# Designing an antibody Fv against an HTH cro/C1-type domain-containing protein

Target sequence: MSIKEAIDFLKQRGRFDSYAALARAAGMDRIRMQNIRAGVASPSVKEEFALAEACGMKPADAVALLEAAKDPESRSFWKKYSEVFRRPLNAPNRGRLLKA

Starting binder, with heavy chain (HC) and light chain (LC) each numbered sequentially: VH: DVKLVESGGGLVKPGGSLKLSCAASGFTFDDYSMSWVRQTPEKRLEWVAIISYNGNNKYYSDSVKGRFTISRDNAKNTLYLQMSSLKSEDTAMYYCTRADYGFFYYIGMAYWGQGTSVTVSS VL: DIQMTQSPASLSASVGETVTITCRASGNIKSWFAWYQQKQGKSPQLLVYNVKNLADGVPSRFSGSGSGTQYSLKINSLQPEDFGSYYCQHTYGDSTTFGGGTKLEIK

Predicted starting complex, target first:
Amino acid sequence: MSIKEAIDFLKQRGRFDSYAALARAAGMDRIRMQNIRAGVASPSVKEEFALAEACGMKPADAVALLEAAKDPESRSFWKKYSEVFRRPLNAPNRGRLLKA
Amino acid sequence: DVKLVESGGGLVKPGGSLKLSCAASGFTFDDYSMSWVRQTPEKRLEWVAIISYNGNNKYYSDSVKGRFTISRDNAKNTLYLQMSSLKSEDTAMYYCTRADYGFFYYIGMAYWGQGTSVTVSS
Amino acid sequence: DIQMTQSPASLSASVGETVTITCRASGNIKSWFAWYQQKQGKSPQLLVYNVKNLADGVPSRFSGSGSGTQYSLKINSLQPEDFGSYYCQHTYGDSTTFGGGTKLEIK
Repeated sequence: MSIKEAIDFLKQRGRFDSYAALARAAGMDRIRMQNIRAGVASPSVKEEFALAEACGMKPADAVALLEAAKDPESRSFWKKYSEVFRRPLNAPNRGRLLKA
Repeated sequence: DVKLVESGGGLVKPGGSLKLSCAASGFTFDDYSMSWVRQTPEKRLEWVAIISYNGNNKYYSDSVKGRFTISRDNAKNTLYLQMSSLKSEDTAMYYCTRADYGFFYYIGMAYWGQGTSVTVSS
Repeated sequence: DIQMTQSPASLSASVGETVTITCRASGNIKSWFAWYQQKQGKSPQLLVYNVKNLADGVPSRFSGSGSGTQYSLKINSLQPEDFGSYYCQHTYGDSTTFGGGTKLEIK
């Protein structure tokens, strides 16, 4: 999944009718958003958190999605790491995903 | 074992109000978006509303916008639907659902309650 | 909003037959597409998500396909437990819509 596809997923998840509306909700410049979708720029971690808030996503999920899109070699790491953040802290075996 | 149990349905006159509740158990409630879906007497499924994991983002179908309010209390693991200005076309079985997303894709309403019946009739 | 036209509205088939249920969208939709099964007197259950991915516990005789405006659910070698109603769903942009449903009955 490319950065463009990840942003497309975020737009749909946040139920925005345009990329300009998504950018506004995340406090991002419209041209910045266009450059990120075109592959000319990558979102910063701060922008990833802002996108998470705009789309009603847990930050760990949005960061994992976007960071995996930035660097495909890291995809399995980010997928597993996001699953660790979802687990309740009091659940049995909560640390087993960290071993992977 | 994910469990969703709706309550608060009943018979109400047009223009009336009703508040539905959904008690959730078997999962970390505040990790998930939650949704209401209704099934009409004609067996059509209609999405009603969705709320983000923390309650900060709420979305409504056009048919209920301005009349219904979705909310959640994460301390009580409970989803709500406040219905106002009810119309006969709001008559349906109302389902509480958990809206699931995968890492790169939409999954859907992965878990459903048994439903609570709402009848809007004179 | 994108409208979903689901066909057929009802279908009679025998155990062992293969059936196909179709949803057509009024506009182009991406892979944000799911199928639900509802057995008599029960709540709907997720069957297929992301066009072609089977939900947990769904047997491989079910398969989803499609792209653009047309999507299909195929059930190979029908079993007694497969009879019931089937609904498609799309989510695209700010739109979430279910198809009108297909009642699959034993012949």

All structures and binding effects here are computed, not measured.

## 1. HC S33A and F103Q

Problem: Should this pair of swaps be avoided?

Solution: Yes, predicted binding drops sharply, and the mutant cannot be placed reliably. HC Ser33 only grazes target Arg13, whereas HC Phe103 in CDR-H3 rests against the target's helical Ala64, Leu65, Ala68, Trp78 and Lys79. Polar glutamine plausibly suits this largely hydrophobic patch poorly, but neither swap is tested alone.

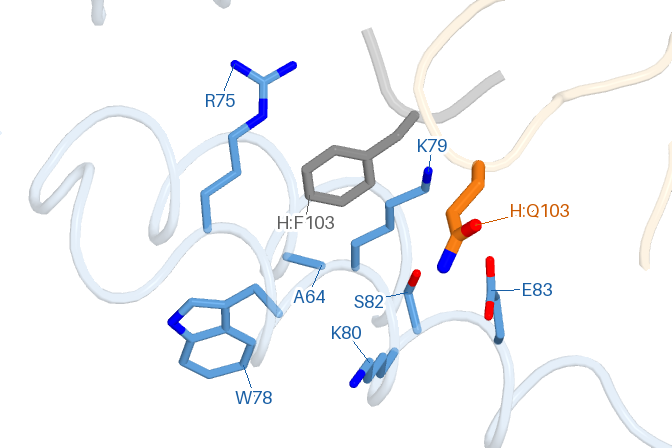
HC F103Q overlaid on the earlier pose near target Ala64, Trp78 and Lys79, with the old side chain gray, the new one orange and target residues blue. Dashes in these pictures mark polar contacts in a single prediction; the discussion ignores those that don't recur across predictions.

## 2. HC F103Y

Problem: Say we engineer in HC F103Y. Gain, loss or no real change?

Solution: A predicted loss. The pose shifts, and tyrosine hydrogen-bonds to target Ser82 and the Lys79 backbone but leaves Ala64, Leu65, Ala68 and Trp78. The new bonds apparently cannot replace that hydrophobic packing.

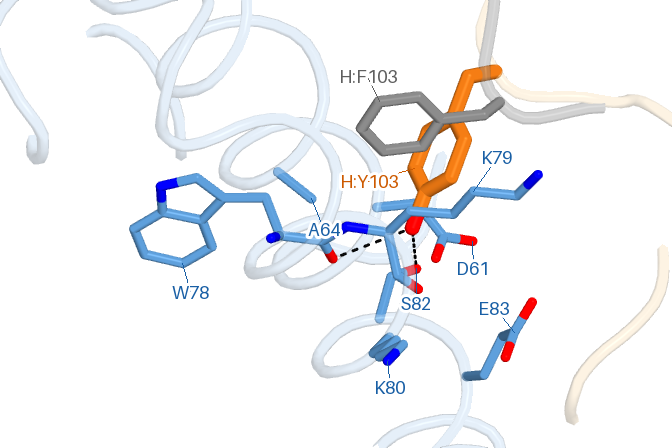
HC F103Y with target Trp78, Lys79 and Ser82.

## 3. HC S33D and LC Y92R

Problem: Evaluate these swaps against the best design so far.

Solution: The mutant probably matches it in predicted binding. In a shifted pose, HC Asp33 forms a salt bridge with target Arg13, while LC Arg92, like the tyrosine, only brushes target Gln12. Neither swap is kept.

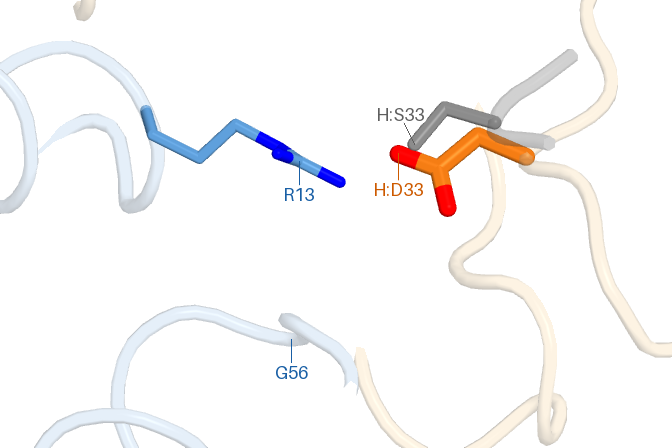
HC S33D with target Arg13 and Gly56.

## 4. HC F104Y

Problem: Tighter or looser binding after HC F104Y?

Solution: Neither, the prediction says, so phenylalanine stays. Both rings lie against target Met1, Leu65 and Arg75, suggesting room for a hydroxyl here. Elsewhere, LC Trp32 loses its hydrogen bond to target Gln12.

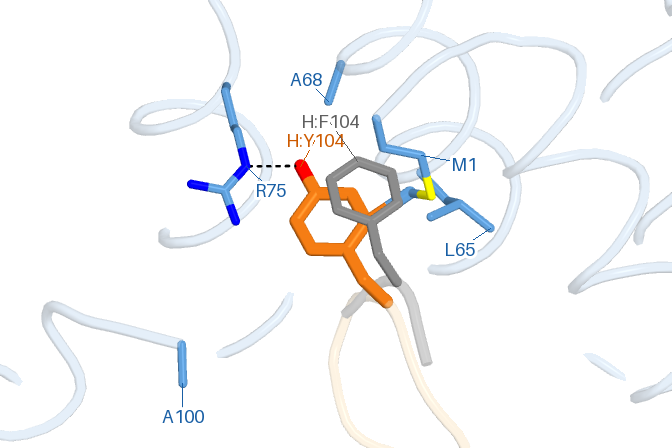
HC F104Y with target Met1, Leu65 and Arg75.

## 5. LC W32F and T91Q

Problem: Following these swaps, how does the binder compare with the best design so far?

Solution: It is predicted to bind better, and both carry forward. The pose shifts. LC Phe32 in CDR-L1 retains tryptophan's packing on target Phe9 and Gln12, without its hydrogen bond. LC Gln91 in CDR-L3 keeps threonine's backbone bond to target Gln12 and adds hydrogen bonds to the Gln12 backbone and Arg15. Glutamine's longer reach may help, though the swaps share the credit.

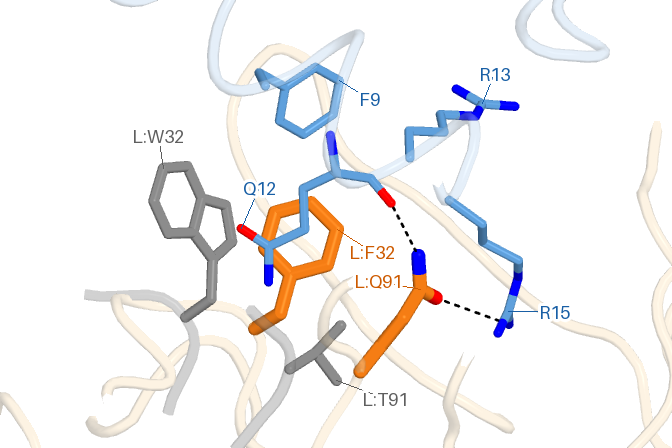
LC W32F and T91Q with target Phe9, Gln12, Arg13 and Arg15.

## 6. HC Y101R and G102E

Problem: Should these CDR-H3 swaps be avoided?

Solution: Yes, predicted binding plunges, and no dependable pose emerges. HC Tyr101 leans on target Arg13, which an arginine could repel. HC Gly102 skims target Phe9 and Val84, where glutamate may not fit. Either could be responsible.

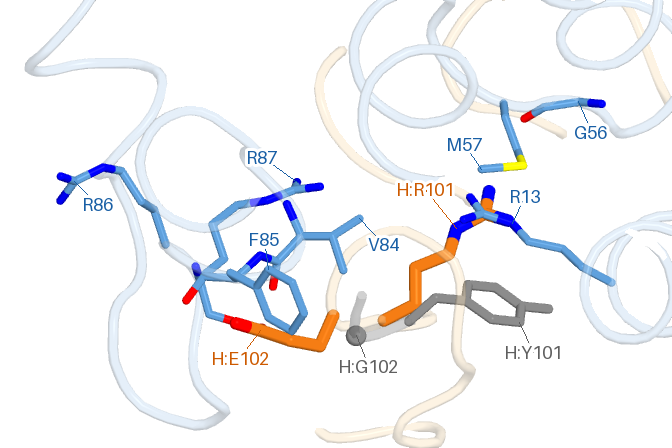
HC Y101R and G102E overlaid on the earlier pose near target Arg13, Val84 and Arg86.

## 7. LC K30E and T96D

Problem: Say we introduce this pair. Gain, loss or no real change?

Solution: A predicted gain, and both are kept. LC Asp96 turns threonine's hydrogen bond with target Arg15 into a salt bridge, while LC Glu30, like the lysine, hardly meets target Gln12. As the pose shifts, HC Ile50 reaches target Arg15, and LC Asp94 escapes the like charge of target Asp17. Charge pairing is a plausible cause, but is not isolated.

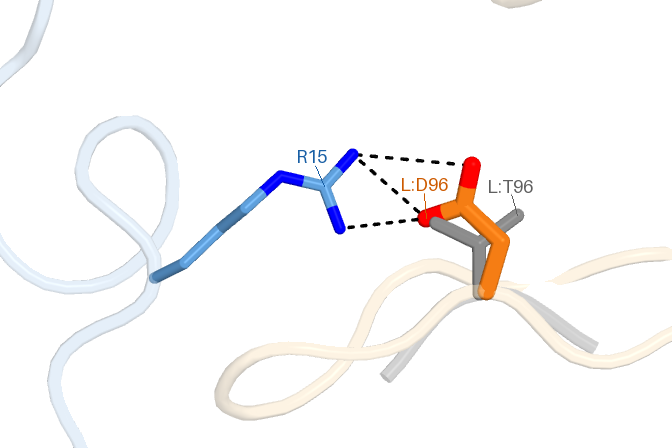
LC T96D with target Arg15.

## 8. LC F32E and G93Y

Problem: Evaluate these swaps against the best design so far.

Solution: The mutant is predicted to fall far short, and its placement is uncertain. Glutamate removes the LC ring lying on target Phe9, Gln12 and Arg13. Tyrosine adds bulk where LC Gly93 grazes target Arg15 and Phe16. Lost packing or crowding could each contribute.

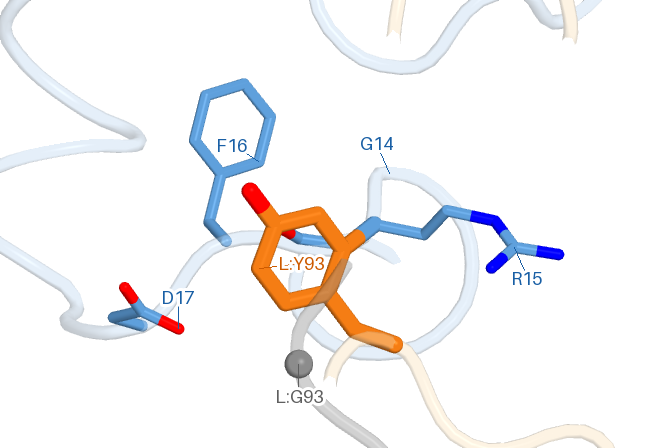
LC G93Y with target Gly14, Arg15, Phe16 and Asp17.

## 9. HC G102K

Problem: Tighter or looser after HC G102K?

Solution: Much looser, by prediction. Glycine skims target Phe9, but lysine finds no lasting partner. The pose shifts, LC Gln91 loses hydrogen bonds to target Arg15 and the Gln12 backbone, and LC Glu30 nears the like-charged target Asp8. CDR-H3 may need glycine's smallness or flexibility here.

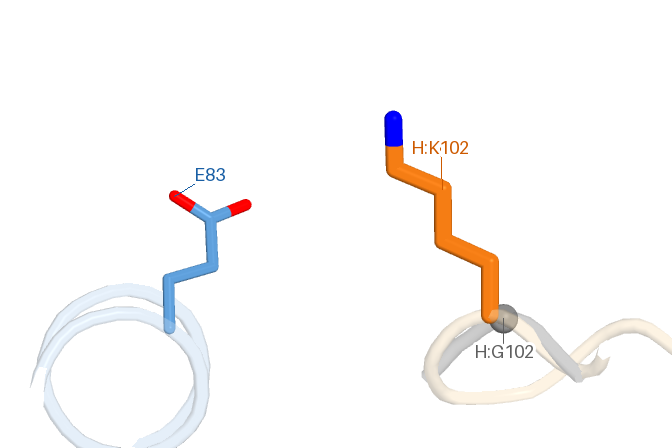
HC G102K with target Glu83.

## 10. HC Y106W

Problem: Following HC Y106W, how does binding compare with the best design so far?

Solution: It is predicted to be worse. Either CDR-H3 ring scarcely reaches target Phe9, so the effect seems indirect. Target Arg15 loses its hydrogen bond with LC Gln91 and its packing with HC Ile50, and LC Asp94 again approaches target Asp17.

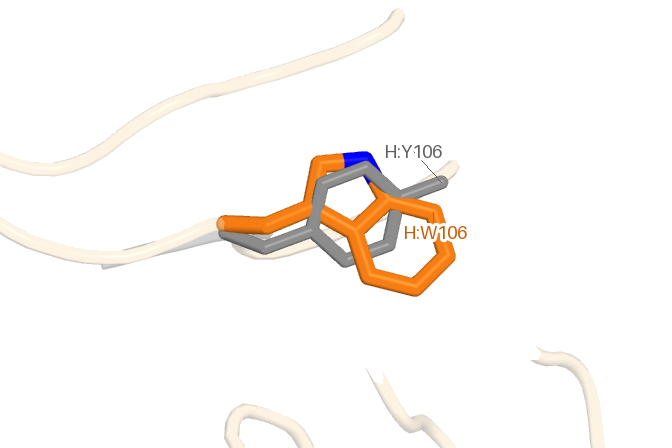
HC Y106W, with no target residue close enough to draw.

## 11. LC F32L

Problem: Should LC F32L be avoided?

Solution: Yes, predicted binding falls steeply, leaving no trustworthy pose. Leucine is hydrophobic, but lacks the flat ring that covers target Phe9, Gln12 and Arg13. Since tryptophan also packs here, an aromatic face seems important.

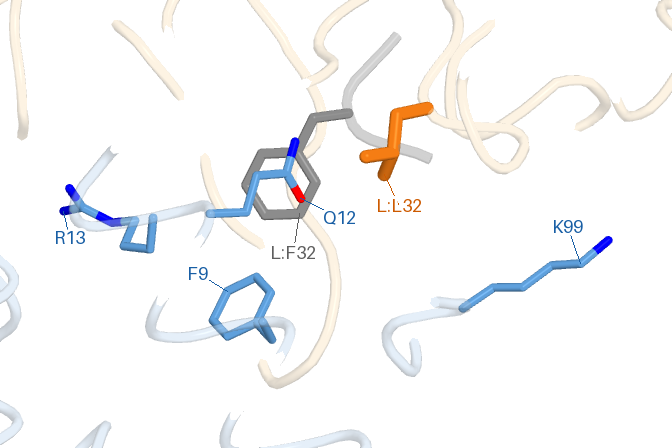
LC F32L with target Phe9, Gln12 and Arg13.

## 12. HC F104Q

Problem: Say we make HC F104Q. Gain, loss or no real change?

Solution: A predicted loss. Glutamine still touches target Met1 and hydrogen-bonds to Arg75, but gives up Leu65. Phenylalanine and tyrosine both cover that leucine, so nonpolar contact probably matters more.

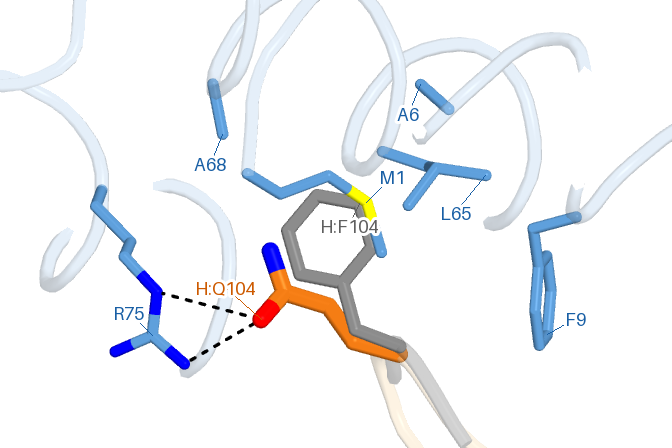
HC F104Q with target Met1, Leu65 and Arg75.

## 13. HC Y32N and LC F32L

Problem: Evaluate this pair against the best design so far.

Solution: The mutant is predicted to do far worse, with no reliable placement. HC Tyr32 in CDR-H1 only brushes target Arg86. Removing the LC ring is already very costly alone, so asparagine offers no rescue and its own effect stays unclear.

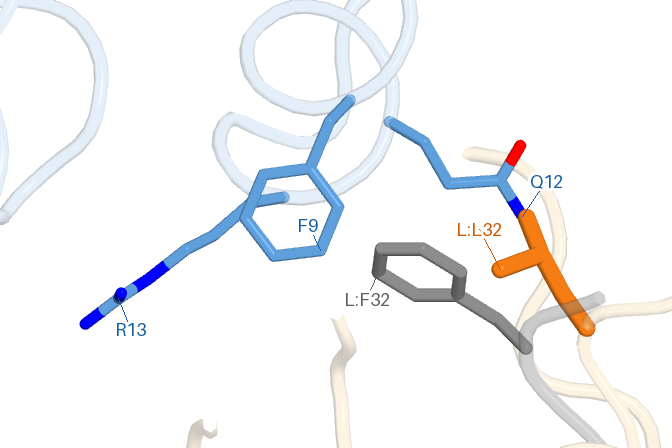
LC F32L overlaid on the earlier pose near target Phe9, Gln12 and Arg13.

## 14. HC I50Q

Problem: Tighter or looser after HC I50Q?

Solution: Tighter, by prediction, and the swap is kept. In CDR-H2, isoleucine merely rests against target Arg15, whereas glutamine hydrogen-bonds to it, likely a better match for its charged tip. In the shifted pose, HC Tyr32 meets target Arg87 and HC Asn57 bonds to the target Glu53 backbone, while HC Tyr59 releases the target Gly14 backbone.

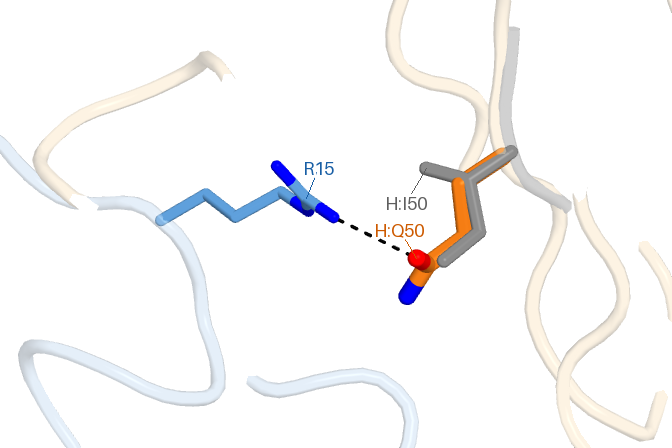
HC I50Q with target Arg15.

## 15. LC Y49I

Problem: Following LC Y49I, how does binding compare with the best design so far?

Solution: It is predicted to be worse. Neither framework side chain contacts the target consistently, so direct contacts offer no explanation. The pose shifts, pulling HC Asp31 and Tyr32 off target Arg86 and Arg87 and bringing LC Asp94 near target Asp17.

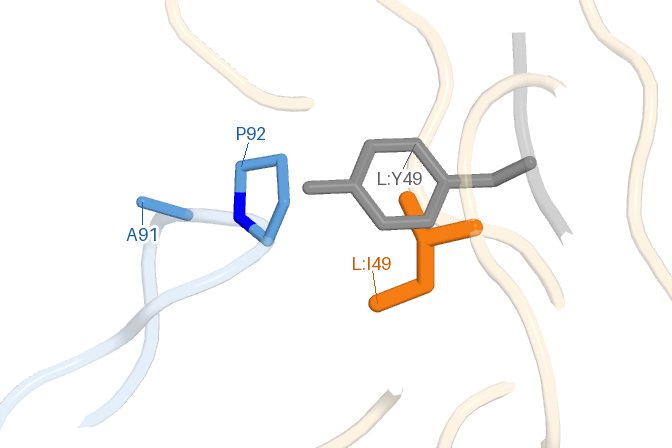
LC Y49I with target Ala91 and Pro92.

## 16. HC Y53W and LC Q91R

Problem: Should these swaps be avoided?

Solution: Together, yes: predicted binding drops. The pose shifts, and HC Trp53 in CDR-H2 retains tyrosine's packing on target Met57 and Lys58, gains a bond to the Met57 backbone and leaves Gly56. LC Arg91 forfeits glutamine's hydrogen bonds and sets a positive charge beside target Arg15. Repulsion is plausible, though neither swap is isolated.

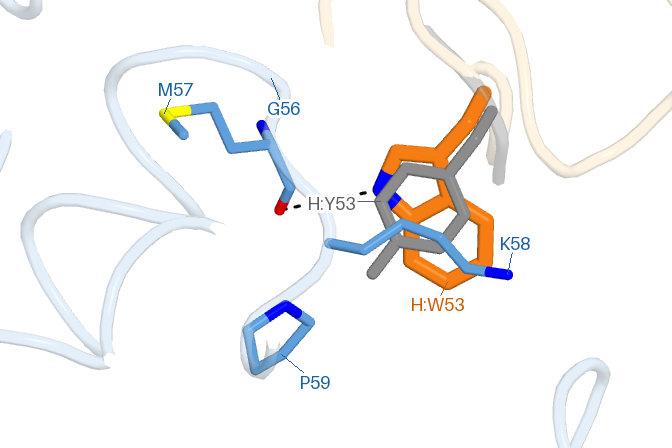
HC Y53W with target Gly56, Met57 and Lys58.

## What the predictions favor

The best design overall is mutant 14, carrying HC I50Q and LC K30E, W32F, T91Q and T96D. It is predicted to bind far better than the start, with a confidently modelled interface.

Final sequence: VH: DVKLVESGGGLVKPGGSLKLSCAASGFTFDDYSMSWVRQTPEKRLEWVAQISYNGNNKYYSDSVKGRFTISRDNAKNTLYLQMSSLKSEDTAMYYCTRADYGFFYYIGMAYWGQGTSVTVSS VL: DIQMTQSPASLSASVGETVTITCRASGNIESFFAWYQQKQGKSPQLLVYNVKNLADGVPSRFSGSGSGTQYSLKINSLQPEDFGSYYCQHQYGDSDTFGGGTKLEIK

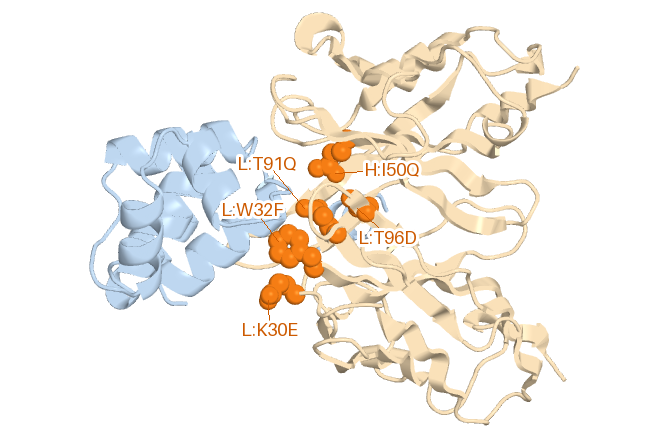
The final complex, with the target pale blue, the binder pale orange and side chains that differ from the start as orange spheres.

The predictions favor surrounding target Arg15, a loop residue, with hydrogen-bond acceptors and negative charge: HC Gln50, LC Gln91 and LC Asp96. On the target's helices, they favor rings: phenylalanine at LC 32 against Phe9, Gln12 and Arg13, phenylalanine at HC 103 against the patch around Leu65 and Trp78, and phenylalanine or tyrosine at HC 104 against Met1 and Leu65. HC Tyr53 covers the target's Gly56–Lys58 loop, and HC Asp31 pairs with target Lys58.

They favor retaining HC Gly102, HC Tyr106 and LC Tyr49 despite little direct contact. They disfavor trading hydrophobic packing for hydrogen bonds at HC 103 or 104, removing the ring at LC 32 and, more tentatively, placing like charges beside target Arg15 or Asp17.